The target was a bacteriophage protein from Burkholderiaceae, or possibly one domain of it. Its site was largely helical, with aromatic and aliphatic side chains bordered by charged residues and a polar loop.

The target sequence was: MTYTQFYSGILDALGPPDHNPINNIARERVRTMIKVAQAYEAGKLSLSDLQETEREQLSGMQVDLNRDAAEKQASAERSARVAAALNNAAVIMQNQQMINNMNRPVVTNCSRFGNNVSCSTF

The starting design was a 68-residue minibinder with two helices: PSEEERMKIKLKRLAPLLKKLAALAKKLHKKVKEAEEAGEEEAEEIEEEADQIFVNGAFTLWELKLSP

Here is the predicted structure of the unmutated complex.
């Protein structure tokens, strides 16, 4: 298996282009590696140049994956904050209803006689 | 034992895993396309999950090639 065959296989494993940014970013980096691999196999690049480019592209892909994960996490956190704000508004409206419907205290006076506690409501 | 020879050995070991991953990607993308044509609302979410799996799988194979 040549380096060109390896990176062409990686491109096949990524599947067709789609609307997902991470797939398209990964495909672009792999296409760069295919061109570099072809140049190496044609004798235009040293093995050291090929390997340096491989490390650069792999490091860049790690950054891309981290950025994509962070963006998806931030979007989930924004959605969670919106959900929490809506829930808090519902709690406020429920509390306003409770205030308007004023409830009597269940316990207003407690007395202690020895070990017994006796409570009564006025 | 040249570095080129070591890398050729790694490529030979990784080739079957790469072919398996590519075959799985092809099958799953075909199923996602069929779901989209059938008007299934969750097809886009399934496609995004599939892309995550195959991008991470391809990245793992690439990383293994470069590791000692």
């Amino acid at each position: 298996m040549t380096y060109t065959q390896f990176y062409s296989g990686i491109l096949d494993a990524l599947g067709p282009p789609d609307h997902n940014p991470i797939n398209n970013i990964a495909r672009e980096r792999v296409r760069t590696m295919i061109k570099v691999a072809q140049a190496y196999e044609a004798g235009k690049l040293s093995l050291s140049d090929l390997q340096e480019t491989e490390r650069e592209q792999l490091s860049g892909m790690q950054v891309d994956l981290n950025r994509d994960a962070a963006e998806k996490q931030a979007s989930a956190e924004r959605s969670a904050r919106v959900a929490a704000a809506l829930n808090n508004a519902a709690v406020i409206m429920q509390n306003q209803q409770m205030i308007n419907n004023m409830n009597r205290p269940v316990v207003t006076n407690c007395s202690r006689f020895g070990n017994n506690v006796s409570c009564s409501t006025f | 034992p040249s570095e080129e020879e070591r890398m050729k050995i790694k490529l030979k070991r990784l080739a079957p895993l790469l072919k398996k991953l590519a075959a799985l990607a092809k099958k799953l993308h075909k199923k996602v396309k069929e779901a989209e044509e059938a008007g299934e609302e969750e097809a886009e979410e399934i496609e995004e999950e599939a892309d995550q799996i195959f991008v991470n799988g391809a990245f793992t194979l690439w990383e293994l090639k470069l590791s000692p």

All structures and changes in binding came from computation, and none was measured. Each variant was compared with its parent, the best design up to that point, and all mutations were in the binder.

Ala25Pro, in the first helix, made predicted binding weaker. The alanine had rested against target Ala13, whereas the variant could not be placed reliably on the target. Proline lacks a backbone amide hydrogen and probably disturbed the helix.

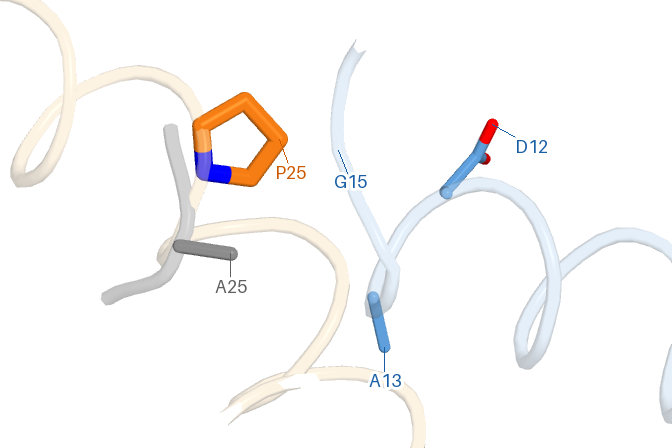
Ala25Pro is overlaid on the parent's pose near target Asp12, Ala13 and Gly15, with the old side chain gray, the new one orange and target residues blue. The close-ups each come from a single predicted structure, whose polar contacts are dashed; the text goes by what most predictions agree on, which may be fewer bonds.

Modelled binding under Met7His, also in the first helix, was impaired. Methionine had only grazed target Tyr3 and Gln51, and histidine left the arrangement of the complex uncertain. Such slight contacts did not explain the loss.

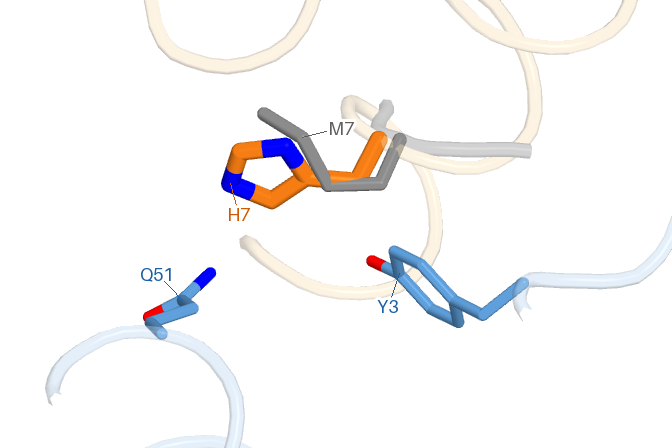
Met7His is shown with target Tyr3 and Gln51.

When it came to Leu61Trp, in the second helix, computed binding got worse. Leucine had lain at the edge of target Phe6, and no dependable binding mode emerged with tryptophan. The rigid indole may have been too bulky for this spot.

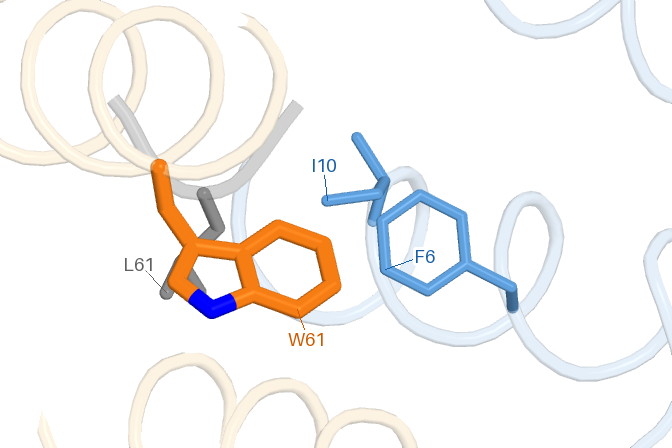
Leu61Trp is overlaid on the parent's pose beside target Phe6 and Ile10.

Once Phe59Ile was introduced into the second helix, the parent was outperformed in predicted binding, and the mutation was kept. Phenylalanine had contacted target Leu58, Met61, Gln62 and Leu65, of which isoleucine retained only Met61. Meanwhile, binder Asp51 reached target Ile22, and binder Glu63 gained a hydrogen bond to target Gln62. The smaller hydrophobic residue may have let the helix settle more comfortably.

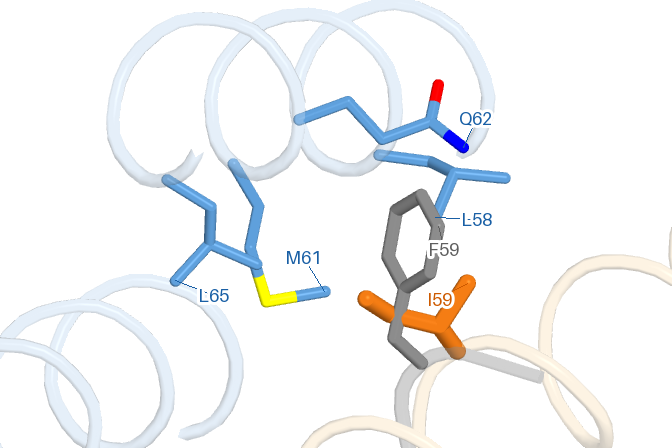
Phe59Ile is shown with target Leu58, Met61, Gln62 and Leu65.

When the binder carried Lys65Leu, near the end of the second helix, its predicted affinity rose sharply, and this variant became the parent. Lysine had lain against target Tyr3 and Phe6 while forming a salt bridge with target Glu54. Leucine gave up the bridge but kept the aromatic contacts, suggesting that a nonpolar partner for these rings was worth more than the charge pair.

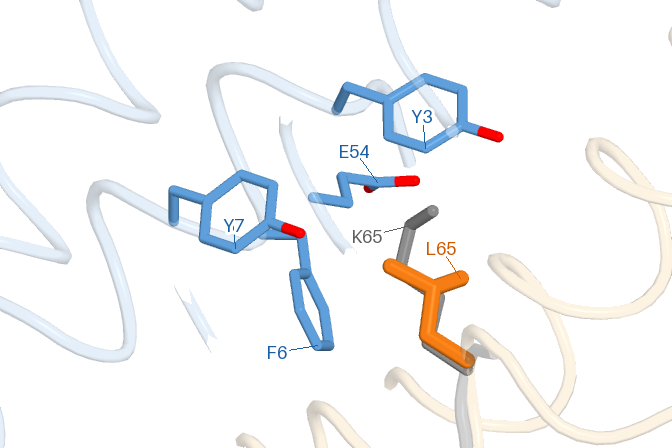
Lys65Leu appears among target Tyr3, Phe6, Tyr7 and Glu54.

Ala25Val made modelled binding weaker. Valine only brushed target Ala13, against which alanine had sat. Binder Phe54 gained contacts, but binder Leu11, Leu21 and Gln52 lost theirs with target Met1, Ala13 and Ile22, respectively. Together with the proline result, this suggested a need for a small, helix-favoring residue.

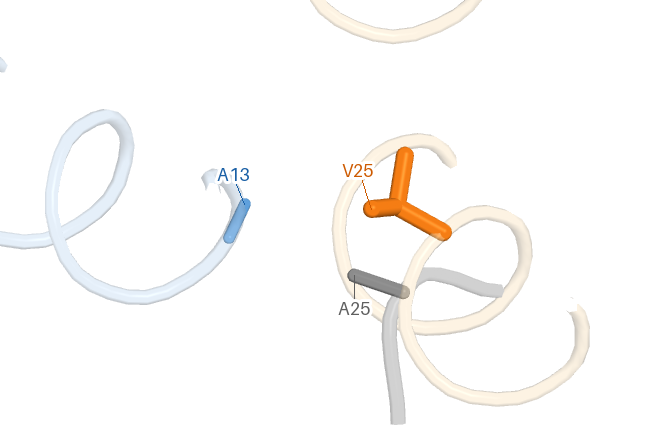
Ala25Val is shown opposite target Ala13.

Predicted binding under Leu66Arg, at the end of the second helix, was severely impaired. Like leucine, arginine lay along target Glu54 and Arg55, but it brought its positive charge close to that of Arg55. Repulsion plausibly contributed, and the binder also lost contacts with target Ile22 farther away.

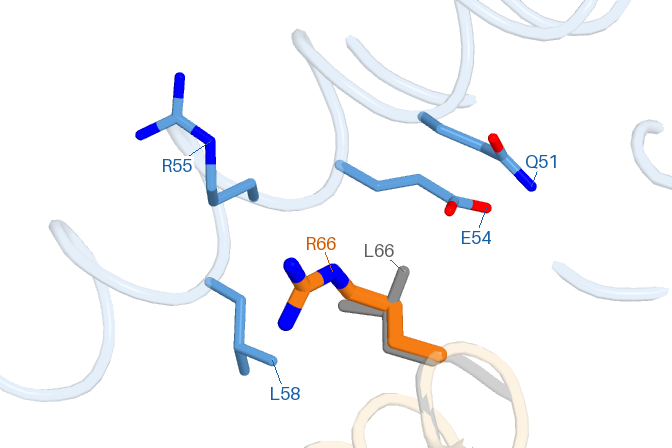
Leu66Arg is shown with target Gln51, Glu54, Arg55 and Leu58.

In the case of Phe54Ile, midway along the second helix, computed binding got better, and the mutation was carried forward. Phenylalanine had scarcely reached target Ala13 and Leu14, whereas isoleucine nestled against both, perhaps because its compact, branched shape fitted this nonpolar patch. Binder Glu44 and Glu47 also met target His19, the former through a hydrogen bond.

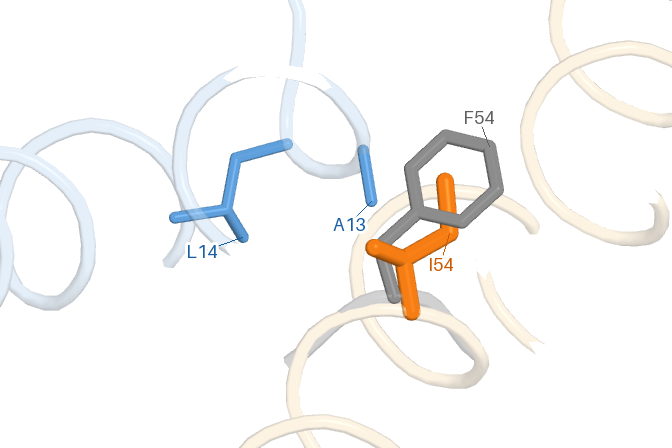
Phe54Ile appears beside target Ala13 and Leu14.

With Leu66Tyr in place, the parent remained by far the better predicted binder. Tyrosine kept leucine's contacts with target Glu54 and Arg55, hydrogen-bonded to their backbone and reached target Leu58, but binder Leu65 parted from target Tyr3. As with arginine, a larger and more polar side chain seemed ill suited here, however many partners it found.

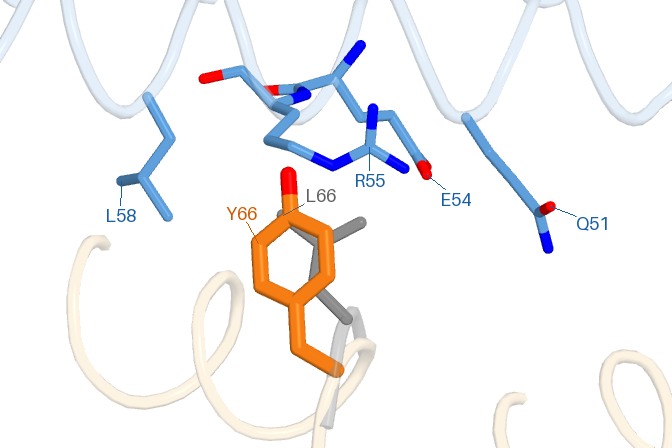
Leu66Tyr is shown with target Gln51, Glu54, Arg55 and Leu58.

When the binder carried Leu65Val, its expected affinity held steady, and the parent was retained. The shorter valine kept leucine's contact with target Phe6 but not with Tyr3, while binder Leu61 and Trp62 reached target Ile10 and Val30, respectively. A smaller aliphatic residue apparently sufficed.

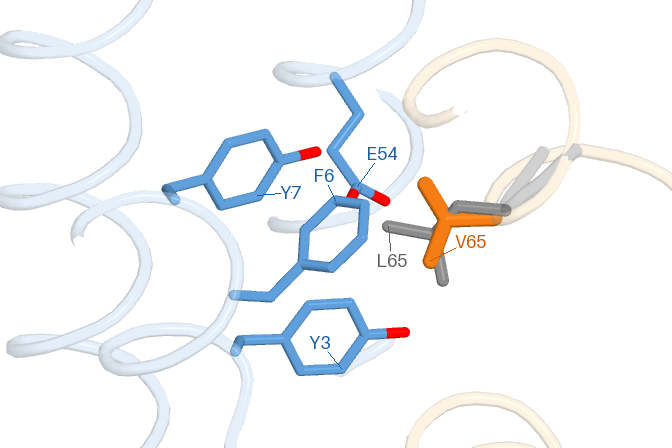
Leu65Val appears among target Tyr3, Phe6, Tyr7 and Glu54.

Leu61Arg made little difference to predicted binding and was not kept. Both side chains leaned on target Phe6. Arginine's flexible stem may have supplied the nonpolar contact while its charge stayed in solvent, an adjustment harder for the rigid tryptophan tried in an earlier parent.

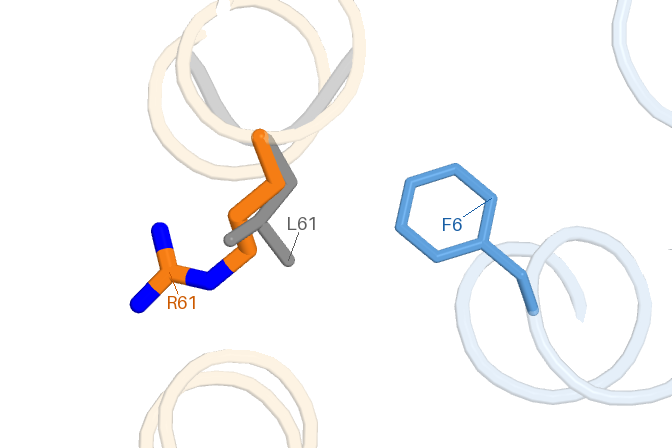
Leu61Arg is shown beside target Phe6.

Modelled binding under Ala38Glu, in the first helix, was preserved, and the parent stood. Neither residue made lasting contact with the target, which probably explained why the added charge was tolerated.

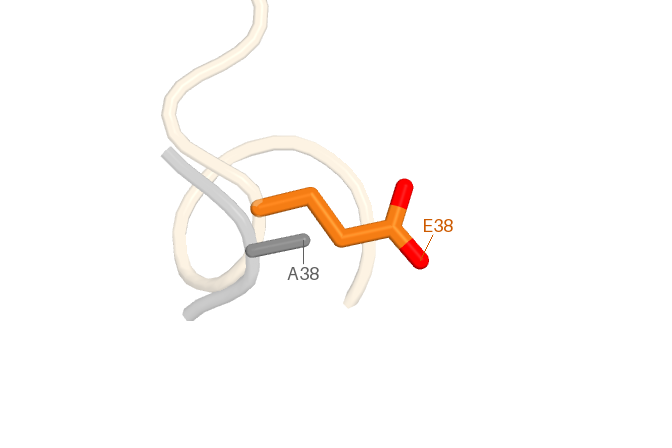
Ala38Glu is shown with no target residue near enough to draw.

As for Glu48Ser, in the second helix, computed binding stayed about where it was, and glutamate was retained. It had only skimmed His19 and Asn20 in the target loop, and serine just reached Asn20. Neither length nor charge seemed important at this peripheral position.

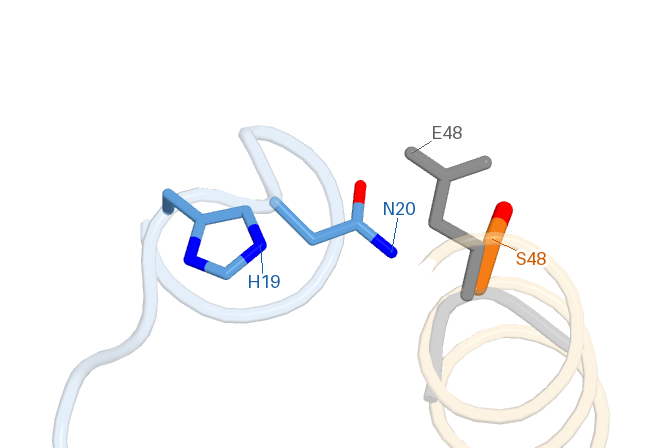
Glu48Ser appears near target His19 and Asn20.

Once Asp51His was introduced nearby, the parent was matched in predicted binding but not replaced. Aspartate had hydrogen-bonded to target Asn20 while sitting near the like charge of target Asp18. Histidine bonded to Asp18 instead and remained against target Asn20, Ile22 and Asn23. Any relief of repulsion may have been offset by the loop contacts that were lost.

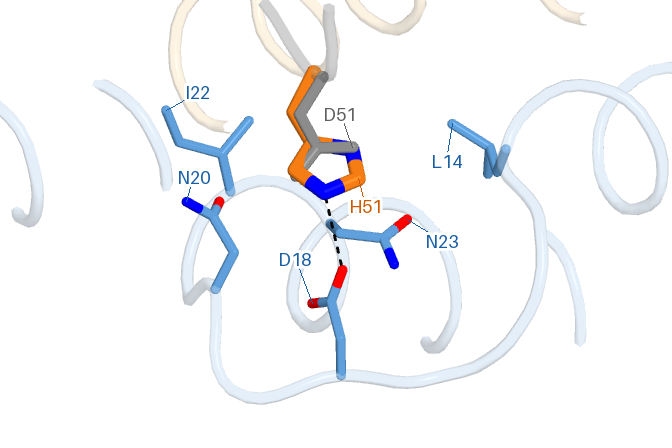
Asp51His is shown with target Leu14, Asp18, Asn20, Ile22 and Asn23.

When the binder carried Glu4Pro, near the start of the first helix, its predicted affinity fell steeply. Glutamate had rested on target Leu47, and the variant had no well-defined position on the target. Proline may have distorted this end of the helix, although loss of the glutamate itself could also have mattered.

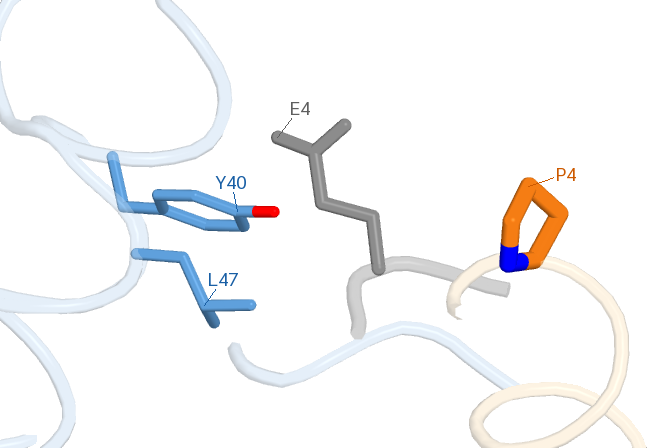
Glu4Pro is overlaid on the parent's pose near target Tyr40 and Leu47.

Leu11Met, in the first helix, left modelled binding essentially unchanged and was not adopted. Methionine covered target Met1, Tyr3 and Phe6 as leucine had, although binder Met7 and Leu14 slipped from target Tyr3 and Phe6, respectively. Either hydrophobic side chain appeared to serve.

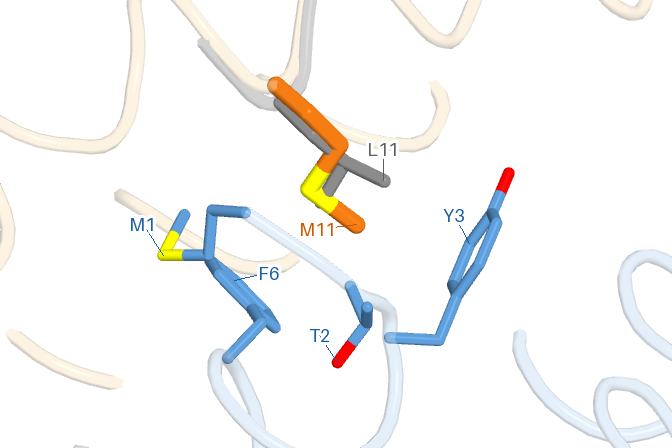
Leu11Met appears among target Met1, Thr2, Tyr3 and Phe6.

Predicted binding under Met7Tyr was preserved, and the parent was kept. Tyrosine maintained methionine's contact with target Tyr3, extended to target Leu47 and Gln51, and hydrogen-bonded to target Glu54. Losses elsewhere may have cancelled these gains, including the hydrogen bond from binder Trp62 to target Tyr7. A ring was thus tolerated here, although histidine had fared worse in an earlier parent.

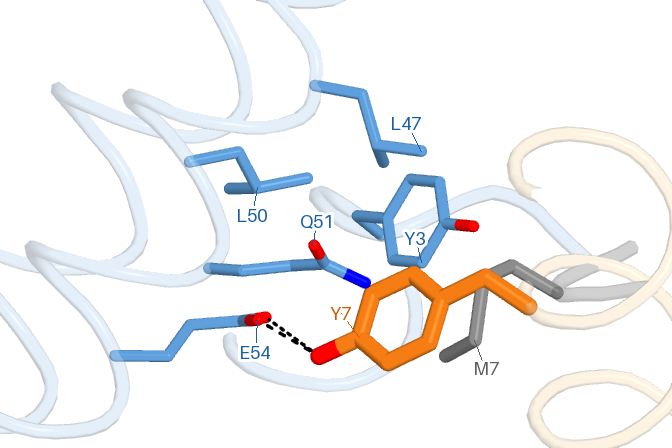
Met7Tyr is shown with target Tyr3, Leu47, Leu50, Gln51 and Glu54.

When it came to Leu65Pro, computed binding got much worse. Proline kept contact with target Phe6 and lost target Tyr3, just as the tolerated valine had. The penalty therefore probably arose from proline's effect on the helical backbone.

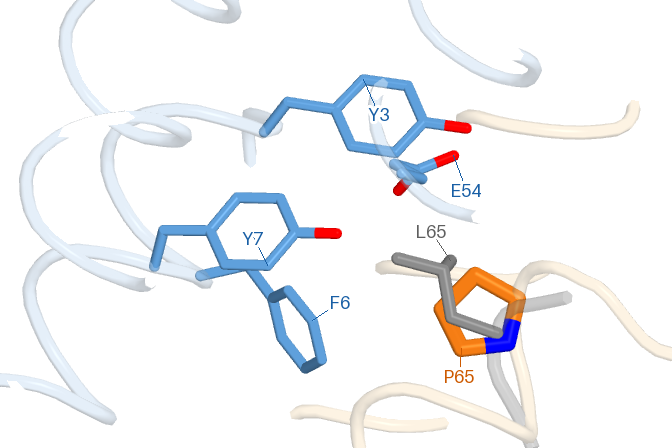
Leu65Pro appears among target Tyr3, Phe6, Tyr7 and Glu54.

The best design overall combined Phe59Ile, Lys65Leu and Phe54Ile. It was predicted to bind far better than the starting design, through a confidently modelled interface.

Its sequence was: PSEEERMKIKLKRLAPLLKKLAALAKKLHKKVKEAEEAGEEEAEEIEEEADQIIVNGAITLWELLLSP

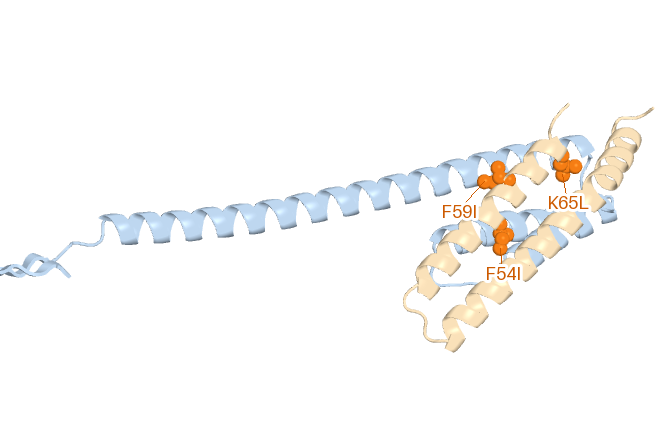
The final complex is shown with the target pale blue, the binder pale orange and the side chains from Phe54Ile, Phe59Ile and Lys65Leu as orange spheres.

Taken together, the predictions favored intact helices presenting aliphatic side chains of moderate size. On the binder's second helix, this meant isoleucine at 54 against target Ala13 and Leu14, isoleucine at 59 against target Leu58 and Met61, leucine or valine at 65 beside target Phe6, and leucine at 66 along target Glu54 and Arg55. On the first helix, it meant leucine or methionine at 11 against the target's aromatic residues, and alanine at 25 facing target Ala13. Binder Leu18 and Trp62 also made broad contacts in the model, but neither was varied.

The predictions disfavored proline at binder positions 4, 25 and 65, valine at 25, histidine at 7, tryptophan at 61, lysine at 65, and arginine or tyrosine at 66. They were more permissive around the target's polar loop, where the hydrogen bond from binder Glu44 to target His19 was repeatedly lost without evident cost. Predicted affinity seemed to depend more on well-fitted nonpolar side chains than on added contacts or hydrogen bonds.